User: Which surface does this nanobody cover on its target, a phage protein from Veillonella?

Target sequence: MKKIECNYFGQGQYIYFNISRLAQLEQAIGVKAMELITTVPGLTELLHAFSIGLAHEQRQTPNWYANRIDELLEEGVTFDELSTVVLKALIGSGLLGKKAYAMAFPDEAVESDNEEVKN

Starting nanobody: QVQLVESGGGLVQTGGSLRLSCAASGRTERVFVMGWFRQAPGKEREFVSSIYWEFGLPFYANSVKGRFTISRDNAKNTVYLQMNSLKAEDTAVYYCAAMAYLFGSIYKPDGYDYWGQGTQVTVSS

Predicted structure:
Amino acid sequence: MKKIECNYFGQGQYIYFNISRLAQLEQAIGVKAMELITTVPGLTELLHAFSIGLAHEQRQTPNWYANRIDELLEEGVTFDELSTVVLKALIGSGLLGKKAYAMAFPDEAVESDNEEVKN
Amino acid sequence: QVQLVESGGGLVQTGGSLRLSCAASGRTERVFVMGWFRQAPGKEREFVSSIYWEFGLPFYANSVKGRFTISRDNAKNTVYLQMNSLKAEDTAVYYCAAMAYLFGSIYKPDGYDYWGQGTQVTVSS
């Protein structure tokens, strides 16, 4: 899975989803993770995604994230910027397979040519 | 506030290829998804393909997978639909669409805020 840089809720943070977090997210929002990729997440889905995907950075509720997003919107951060981070993290989980992953993260193709191959 | 202009339609024989273009202009900074729908006479407008602008991540209707390829040119605010192995069933008016403010399923027209005028694709046997 790919860790996506997310500075909106603290400097140097990363958001990611492994299978366990994807399952938690699906339970919390009542839809499949695949639908979030093909249906732009609404506010409820976004708040749960941040709460779960950033749980290693801080253990905070969706409401805590709602309050932080209020501040971000006043500062000119847009809904689509926040959604992009979550969508990148969902795609970075490998849920859509290798081709979709490579399209979303083209810079990583170079790392597989190097001496340090991780499989 | 977003204008969409399609081009590249025309007449082609079965098995042939066409490339459609859709240039976006105006207030395009909020465009999140761009894509293609088509409408044959007497039928409802149906999803063909779309692409998330920021990621370049494409999606396709089952009927066009493996034959059509959507791509984008960020510098020109343009999406392309390469249509190969065309069939008579592909005959339709093809519409470019953009999702910027409404949002919803990428597969449904209801979420797309802006639409082009359409370009005719005719596939003859």
């Amino acid at each position: 899975m790919k860790k996506i840089e997310c500075n909106y809720f603290g400097q140097g943070q990363y958001i990611y989803f492994n299978i366990s977090r994807l399952a938690q997210l699906e339970q919390a929002i009542g839809v499949k993770a695949m639908e979030l990729i093909t249906t732009v997440p609404g506010l409820t889905e976004l708040l749960h995604a941040f709460s779960i995907g950033l749980a290693h950075e801080q253990r905070q509720t969706p409401n805590w994230y709602a309050n932080r997003i209020d501040e971000l919107l006043e500062e000119g951060v847009t809904f689509d910027e926040l959604s992009t981070v979550v969508l990148k993290a969902l795609i970075g989980s490998g849920l859509l397979g290798k081709k979709a992953y490579a399209m979303a993260f083209p810079d990583e193709a170079v790392e597989s040519d190097n001496e340090e191959v991780k499989n | 506030q977003v204008q969409l202009v399609e081009s590249g339609g025309g007449l082609v024989q079965t098995g042939g290829s066409l490339r459609l273009s859709c240039a976006a202009s105006g207030r395009t900074e909020r465009v999140f998804v761009m894509g293609w729908f088509r409408q044959a006479p007497g039928k409802e407008r149906e999803f063909v393909s779309s692409i998330y602008w920021e990621f370049g991540l494409p999606f396709y209707a089952n009927s066009v997978k493996g034959r059509f390829t959507i791509s984008r040119d960020n510098a020109k605010n343009t999406v392309y639909l390469q249509m190969n192995s065309l069939k008579a069933e592909d005959t339709a008016v093809y519409y470019c669409a953009a999702m910027a403010y409404l949002f919803g399923s990428i597969y449904k027209p209801d979420g797309y805020d802006y639409w082009g005028q359409g370009t005719q694709v005719t596939v003859s046997s």

Model: The modelled site is mostly helical. It combines target residues Ile37 to Val40 with a stretch from Asp80 to Ala104, mixing hydrophobic side chains with polar and charged ones. Numbering runs sequentially along each chain, without an antibody scheme. None of these binders has been made or tested, and all structures and outcomes are computed.

User: Rate Phe55→Gln in the binder's CDR2: is it predicted to help, hurt or be neutral?

Model: It hurts. Neither the start nor this variant can be placed reliably on the target, so there are no contacts to explain why. The start remains the working design.

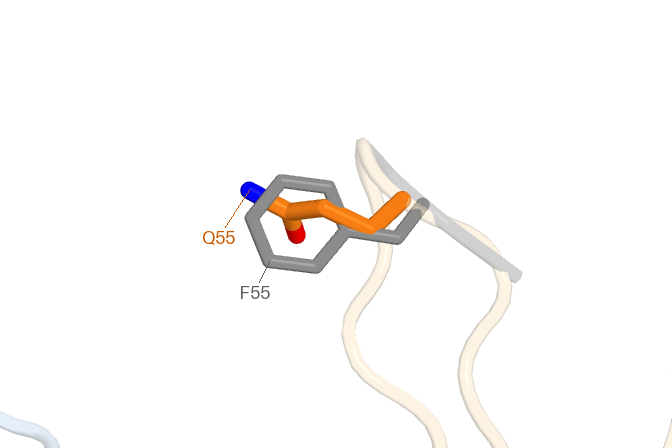
Phe55→Gln, with the old binder overlaid on the new pose, old side chain gray and new orange; target residues, blue in other close-ups, are too distant to appear. These views use one predicted model apiece and draw its polar contacts as dashes; some don't hold up in repeat predictions, and the text doesn't count them.

User: Is predicted binding gained or reduced with Phe55→Trp?

Model: Gained, by a large margin. The previously unplaced nanobody takes a definite position, with Trp55 against target Thr84, Leu87, Lys88, Ile91 and Ala104. The larger indole ring probably covers this mostly nonpolar patch more fully than phenylalanine can. This becomes the working design.

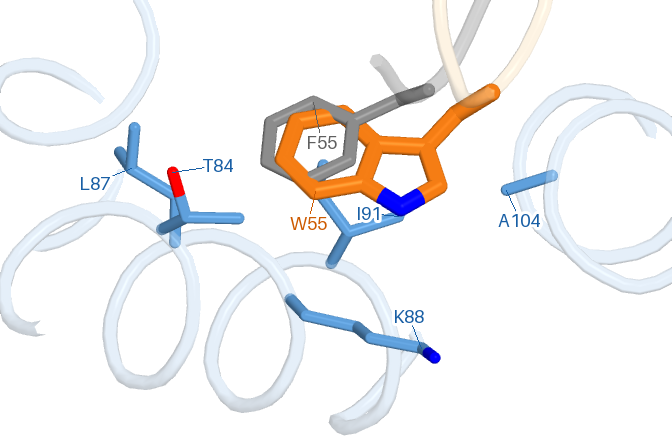
Phe55→Trp with target Thr84, Leu87, Lys88, Ile91 and Ala104.

User: Gain, loss or no change from Trp55→Asp?

Model: A large predicted loss. The model no longer settles on a binding position. A short, charged aspartate presumably cannot replace the ring over target Leu87 and Ile91, even with Lys88 nearby. Trp55 stays.

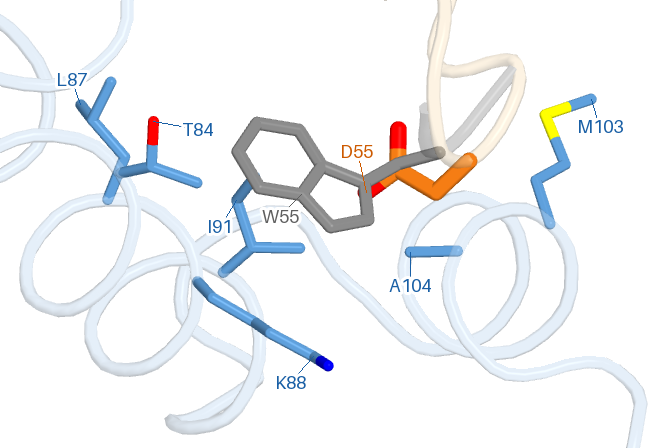
Trp55→Asp, overlaid on the earlier pose, with target residues including Leu87, Lys88 and Ile91.

User: How does Phe32→Met + Leu57→Phe + Leu102→Phe + Ser105→Gly rate?

Model: It hurts badly in the prediction and is dropped. In the working design, Phe32 meets target Asp80, Leu57 meets target Ile91, Leu96 and Ala100, Leu102 meets target Val40 and Leu87, and Ser105 meets target Thr39. With all three CDRs altered, the placement becomes uncertain, and no single swap can be blamed.

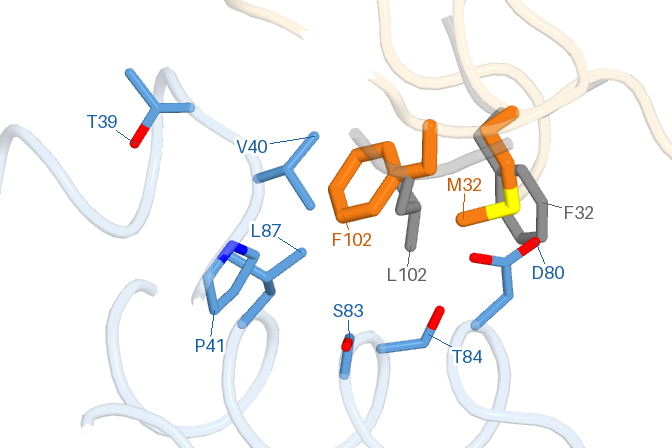
Leu102→Phe and Phe32→Met with target residues including Val40, Asp80 and Leu87.

User: Does Ile106→Lys in CDR3 raise or reduce expected binding?

Model: It reduces it sharply. Ile106 rests against target Thr38, and their backbones share a hydrogen bond, whereas the variant has no dependable placement. Lysine could form the same backbone bond, so the likely trouble is trading a branched hydrophobic side chain for a long, charged one. Ile106 stays.

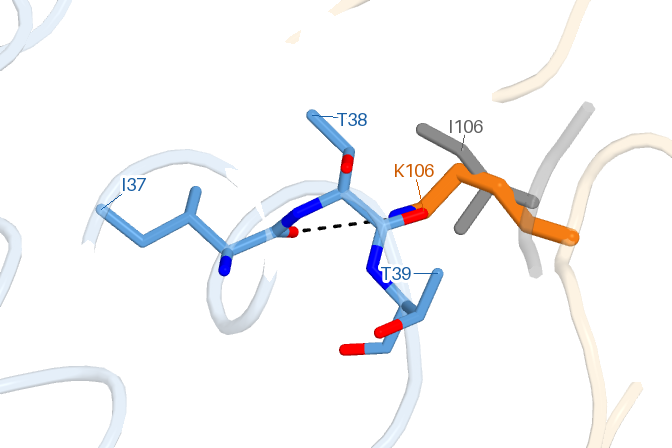
Ile106→Lys with target Ile37, Thr38 and Thr39.

User: Gain, loss or no change from Leu57→Ile in CDR2?

Model: A predicted loss, so Leu57 stays. Both isomers touch target Ile91, Leu96 and Ala100, so the contacts alone don't explain it. Branching closer to the backbone may fit this hydrophobic patch less comfortably.

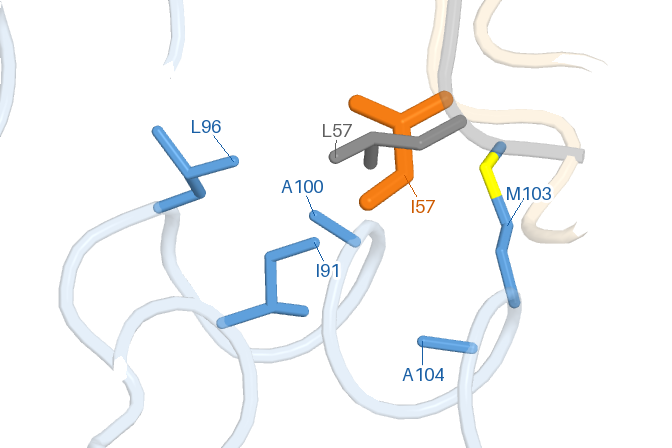
Leu57→Ile with target residues including Ile91, Leu96 and Ala100.

User: Rate its neighbour, Pro58→Phe: helps, hurts or neutral?

Model: It is predicted to hurt a great deal. Either residue lies against target Met103, which leaves the cause unclear. Proline may hold CDR2 in a useful shape, or the aromatic ring may be too bulky. The working design keeps Pro58.

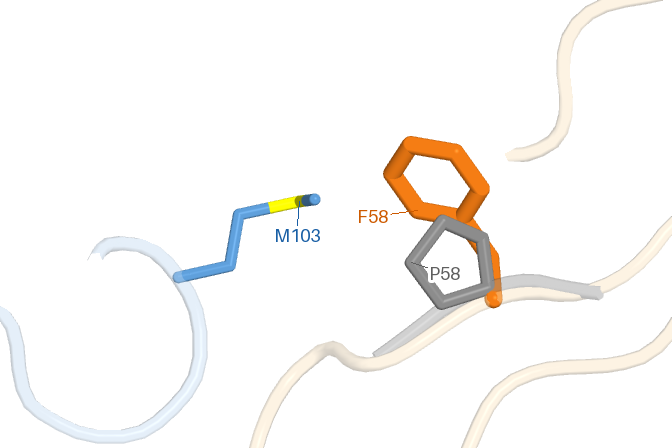
Pro58→Phe with target Met103.

User: Is modelled binding gained or reduced with Tyr107→Lys in CDR3?

Model: Gained. Lysine touches target Thr38 just as tyrosine does, but contacts appear elsewhere: binder Phe59 reaches target Ile37 and Leu96, and binder Ser105 hydrogen-bonds to the backbone of target Thr38. A flexible chain in place of the ring may let nearby residues settle closer. Lys107 joins the working design.

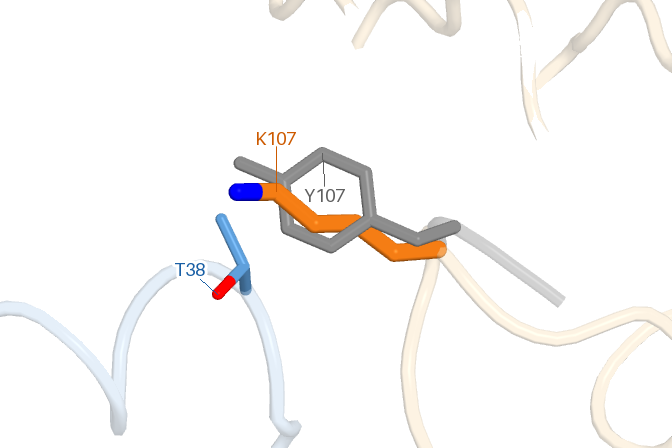
Tyr107→Lys with target Thr38.

User: Gain, loss or no change from Phe32→His in CDR1?

Model: A predicted gain, and it is carried forward. Phenylalanine only leans on target Asp80, while histidine keeps that contact and adds a hydrogen bond. A polar ring plausibly suits the carboxylate better. Binder Tyr52 also picks up packing against target Ile37, and binder Leu102 against target Asp80.

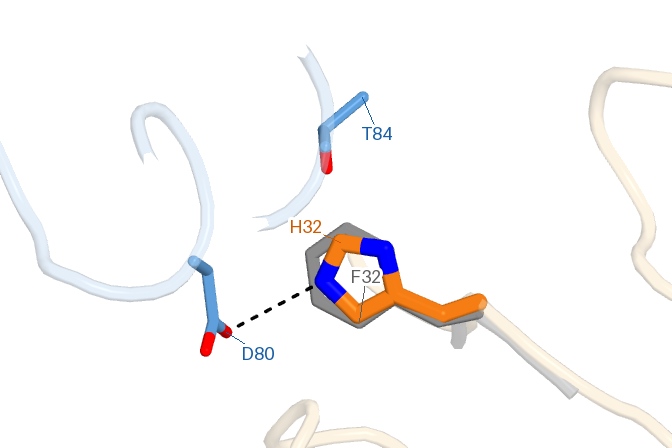
Phe32→His with target Asp80 and Thr84.

User: Does Pro58→Trp help, hurt or make no difference?

Model: It hurts severely in the model and is discarded. The contact with target Met103 persists, but binder Tyr52 loses its packing against target Ile37 and Leu87. With phenylalanine also faring poorly, added bulk or the loss of proline's rigidity seems to disturb CDR2.

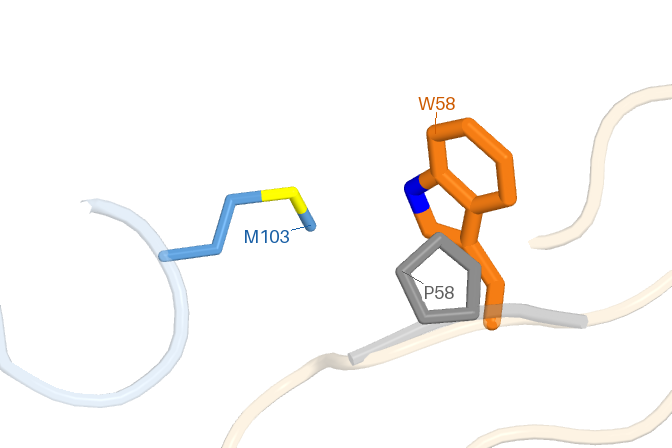
Pro58→Trp with target Met103.

User: Is predicted binding gained or reduced with Tyr101→His + Phe103→Arg + Ser105→Asn + Asp110→Glu, all in CDR3?

Model: Gained, and all four enter the working design. Before and after, binder position 101 only grazes target Asp80, position 103 grazes target Val40, and position 110 has no lasting contact. Asn105 still meets target Thr39 but lacks serine's hydrogen bond to the target Thr38 backbone. These contacts don't account for the improvement, and no one swap can take the credit.

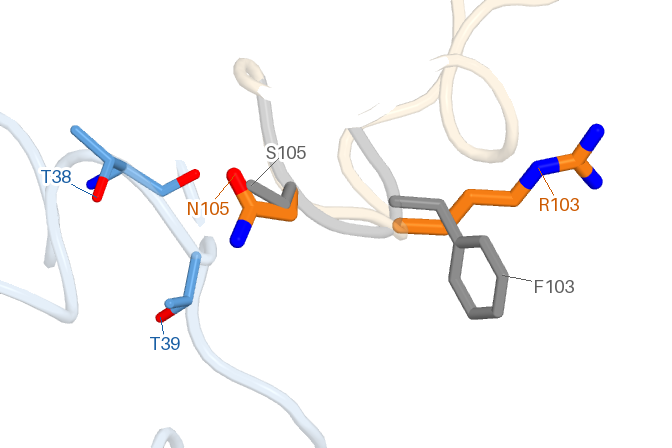
Ser105→Asn and Phe103→Arg with target Thr38 and Thr39.

User: Gain, loss or no change from Leu102→Ser in CDR3?

Model: A large computed loss. Leucine nestles against target Val40, Ser83 and Leu87, and its backbone hydrogen-bonds to target Asp80, which serine merely brushes. Binder His32 also loses its hold on that aspartate, and binder Tyr52 its packing against target Ile37. A new hydrogen bond from binder Arg103 to target Thr84 doesn't compensate. Leu102 appears to be a hydrophobic anchor supporting the other loops, and it stays.

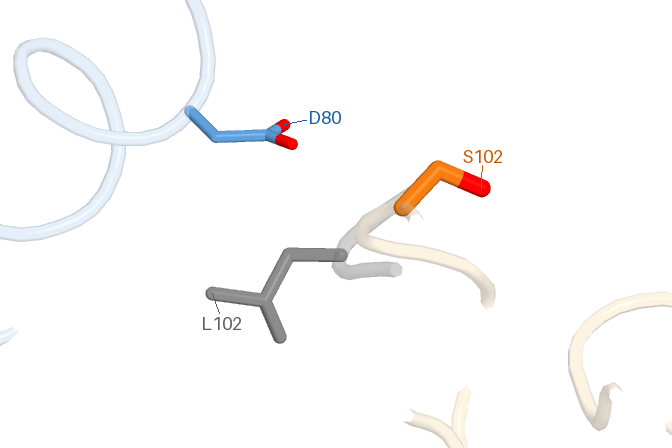
Leu102→Ser, with the old binder overlaid on the new pose, beside target Asp80.

User: Rate Ile106→Pro: helps, hurts or neutral?

Model: It hurts greatly in the prediction, and no clear binding position remains. Proline has no backbone NH and restricts the chain's shape, so it may disrupt the backbone pairing with target Thr38 as well as isoleucine's packing there. Ile106 is retained.

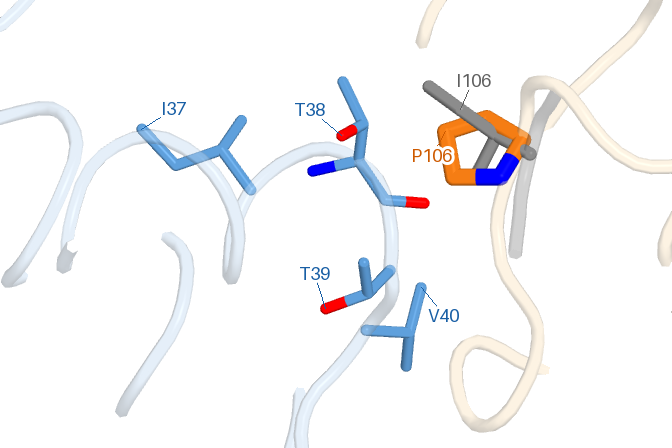
Ile106→Pro, overlaid on the earlier pose, with target Ile37, Thr38, Thr39 and Val40.

User: Is expected binding gained or reduced with Tyr52→Arg + Glu54→Ile + Trp55→Phe + Leu102→Ile?

Model: Greatly reduced, so none is kept. In the working design, Tyr52 hydrogen-bonds to the backbone of target Ile37 and lies against target Ile37 and Leu87, while Glu54 only skims target Thr84 and Lys88. Binder Trp55 and Leu102 also touch that same leucine. The variant cannot be placed reliably, perhaps because three of its partners change at once, but their effects can't be separated here.

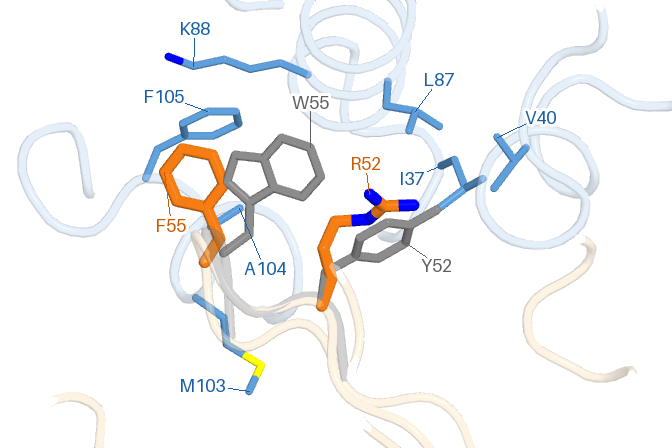
Trp55→Phe and Tyr52→Arg, overlaid on the earlier pose, with target residues including Ile37, Leu87 and Lys88.

User: Gain, loss or no change from Trp55→Phe alone?

Model: A predicted loss, so Trp55 stays. Phenylalanine retains target Thr84, Leu87, Lys88 and Ile91 but misses Ala104, and binder Leu57 loses target Leu96. Tryptophan's extra reach seems to matter. Still, this variant has a defined position, unlike the start, which suggests that the swaps adopted since then help hold it there.

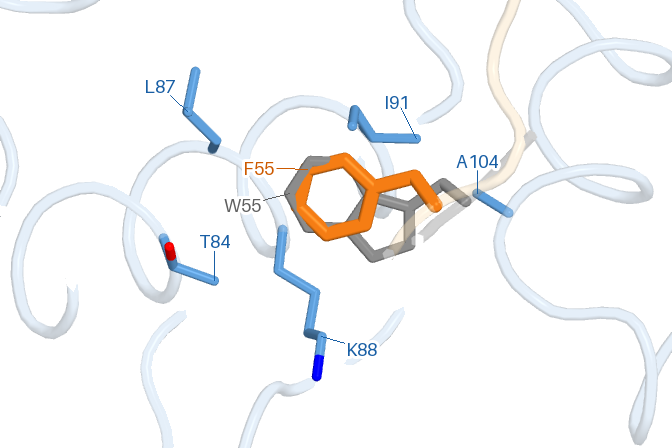
Trp55→Phe with target Thr84, Leu87, Lys88, Ile91 and Ala104.

User: Does Lys107→Glu help, hurt or come out neutral?

Model: It is about neutral in the model, and Lys107 remains. Both side chains rest on target Thr38. Since reversing the charge matters so little, lysine's advantage over tyrosine probably isn't due to its positive charge.

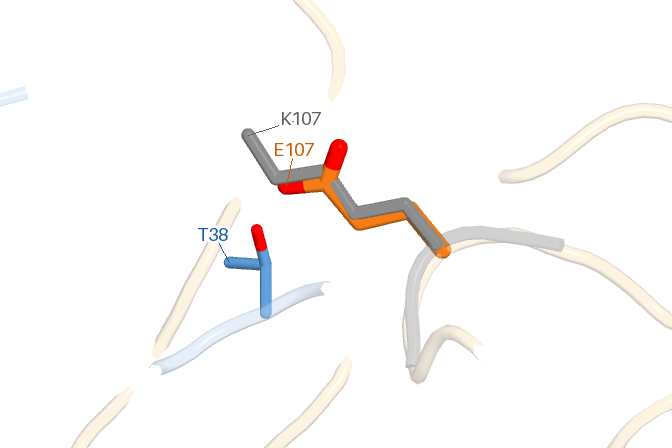
Lys107→Glu with target Thr38.

User: Is predicted binding gained or reduced with Gly104→Ser in CDR3?

Model: Neither; it's essentially unchanged. Both residues make only glancing contact with target Thr38, Thr39 and Val40. There seems to be room for a small side chain but little for it to do. Gly104 stays.

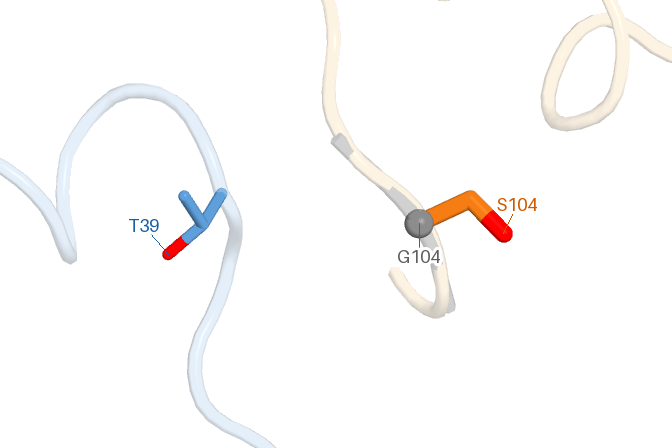
Gly104→Ser with target Thr39.

User: Which design comes out best overall?

Model: The working design, carrying Phe32→His + Phe55→Trp + Tyr101→His + Phe103→Arg + Ser105→Asn + Tyr107→Lys + Asp110→Glu. It is predicted to bind far better than the start, with a confidently modelled interface.

Final sequence: QVQLVESGGGLVQTGGSLRLSCAASGRTERVHVMGWFRQAPGKEREFVSSIYWEWGLPFYANSVKGRFTISRDNAKNTVYLQMNSLKAEDTAVYYCAAMAHLRGNIKKPEGYDYWGQGTQVTVSS

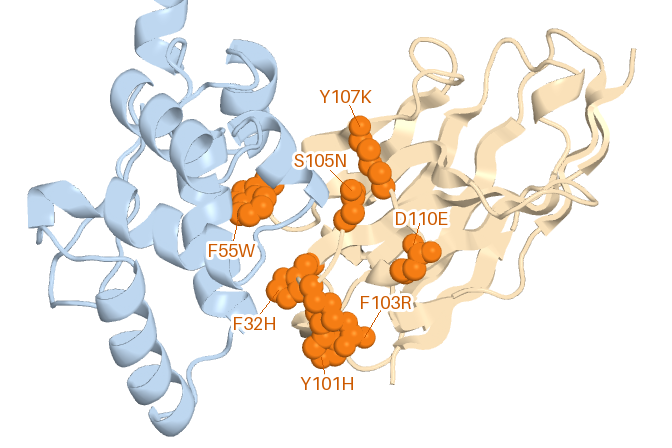
The whole final complex, with the target pale blue, the binder pale orange and side chains that differ from the start as orange spheres.

User: What does this target want from a binder?

Model: The predictions favor well-fitted hydrophobic cover around target Leu87 and Ile91. On the binder, that means tryptophan at 55, leucine at 57 and leucine at 102, with proline at 58 beside target Met103. Binder Tyr52 bridges target Ile37 and Leu87, though no variant changes it alone.

At the polar contacts, they favor histidine at binder position 32, hydrogen-bonding to target Asp80, and isoleucine at 106, pairing its backbone with target Thr38. Binder position 107 does well with a flexible side chain of either charge, and 104 accepts glycine or serine. The swaps at 101, 103, 105 and 110 are supported only as a group.

The predictions argue against polar side chains or a smaller ring at binder position 55, isoleucine at 57, large aromatics at 58, serine at 102, and lysine or proline at 106.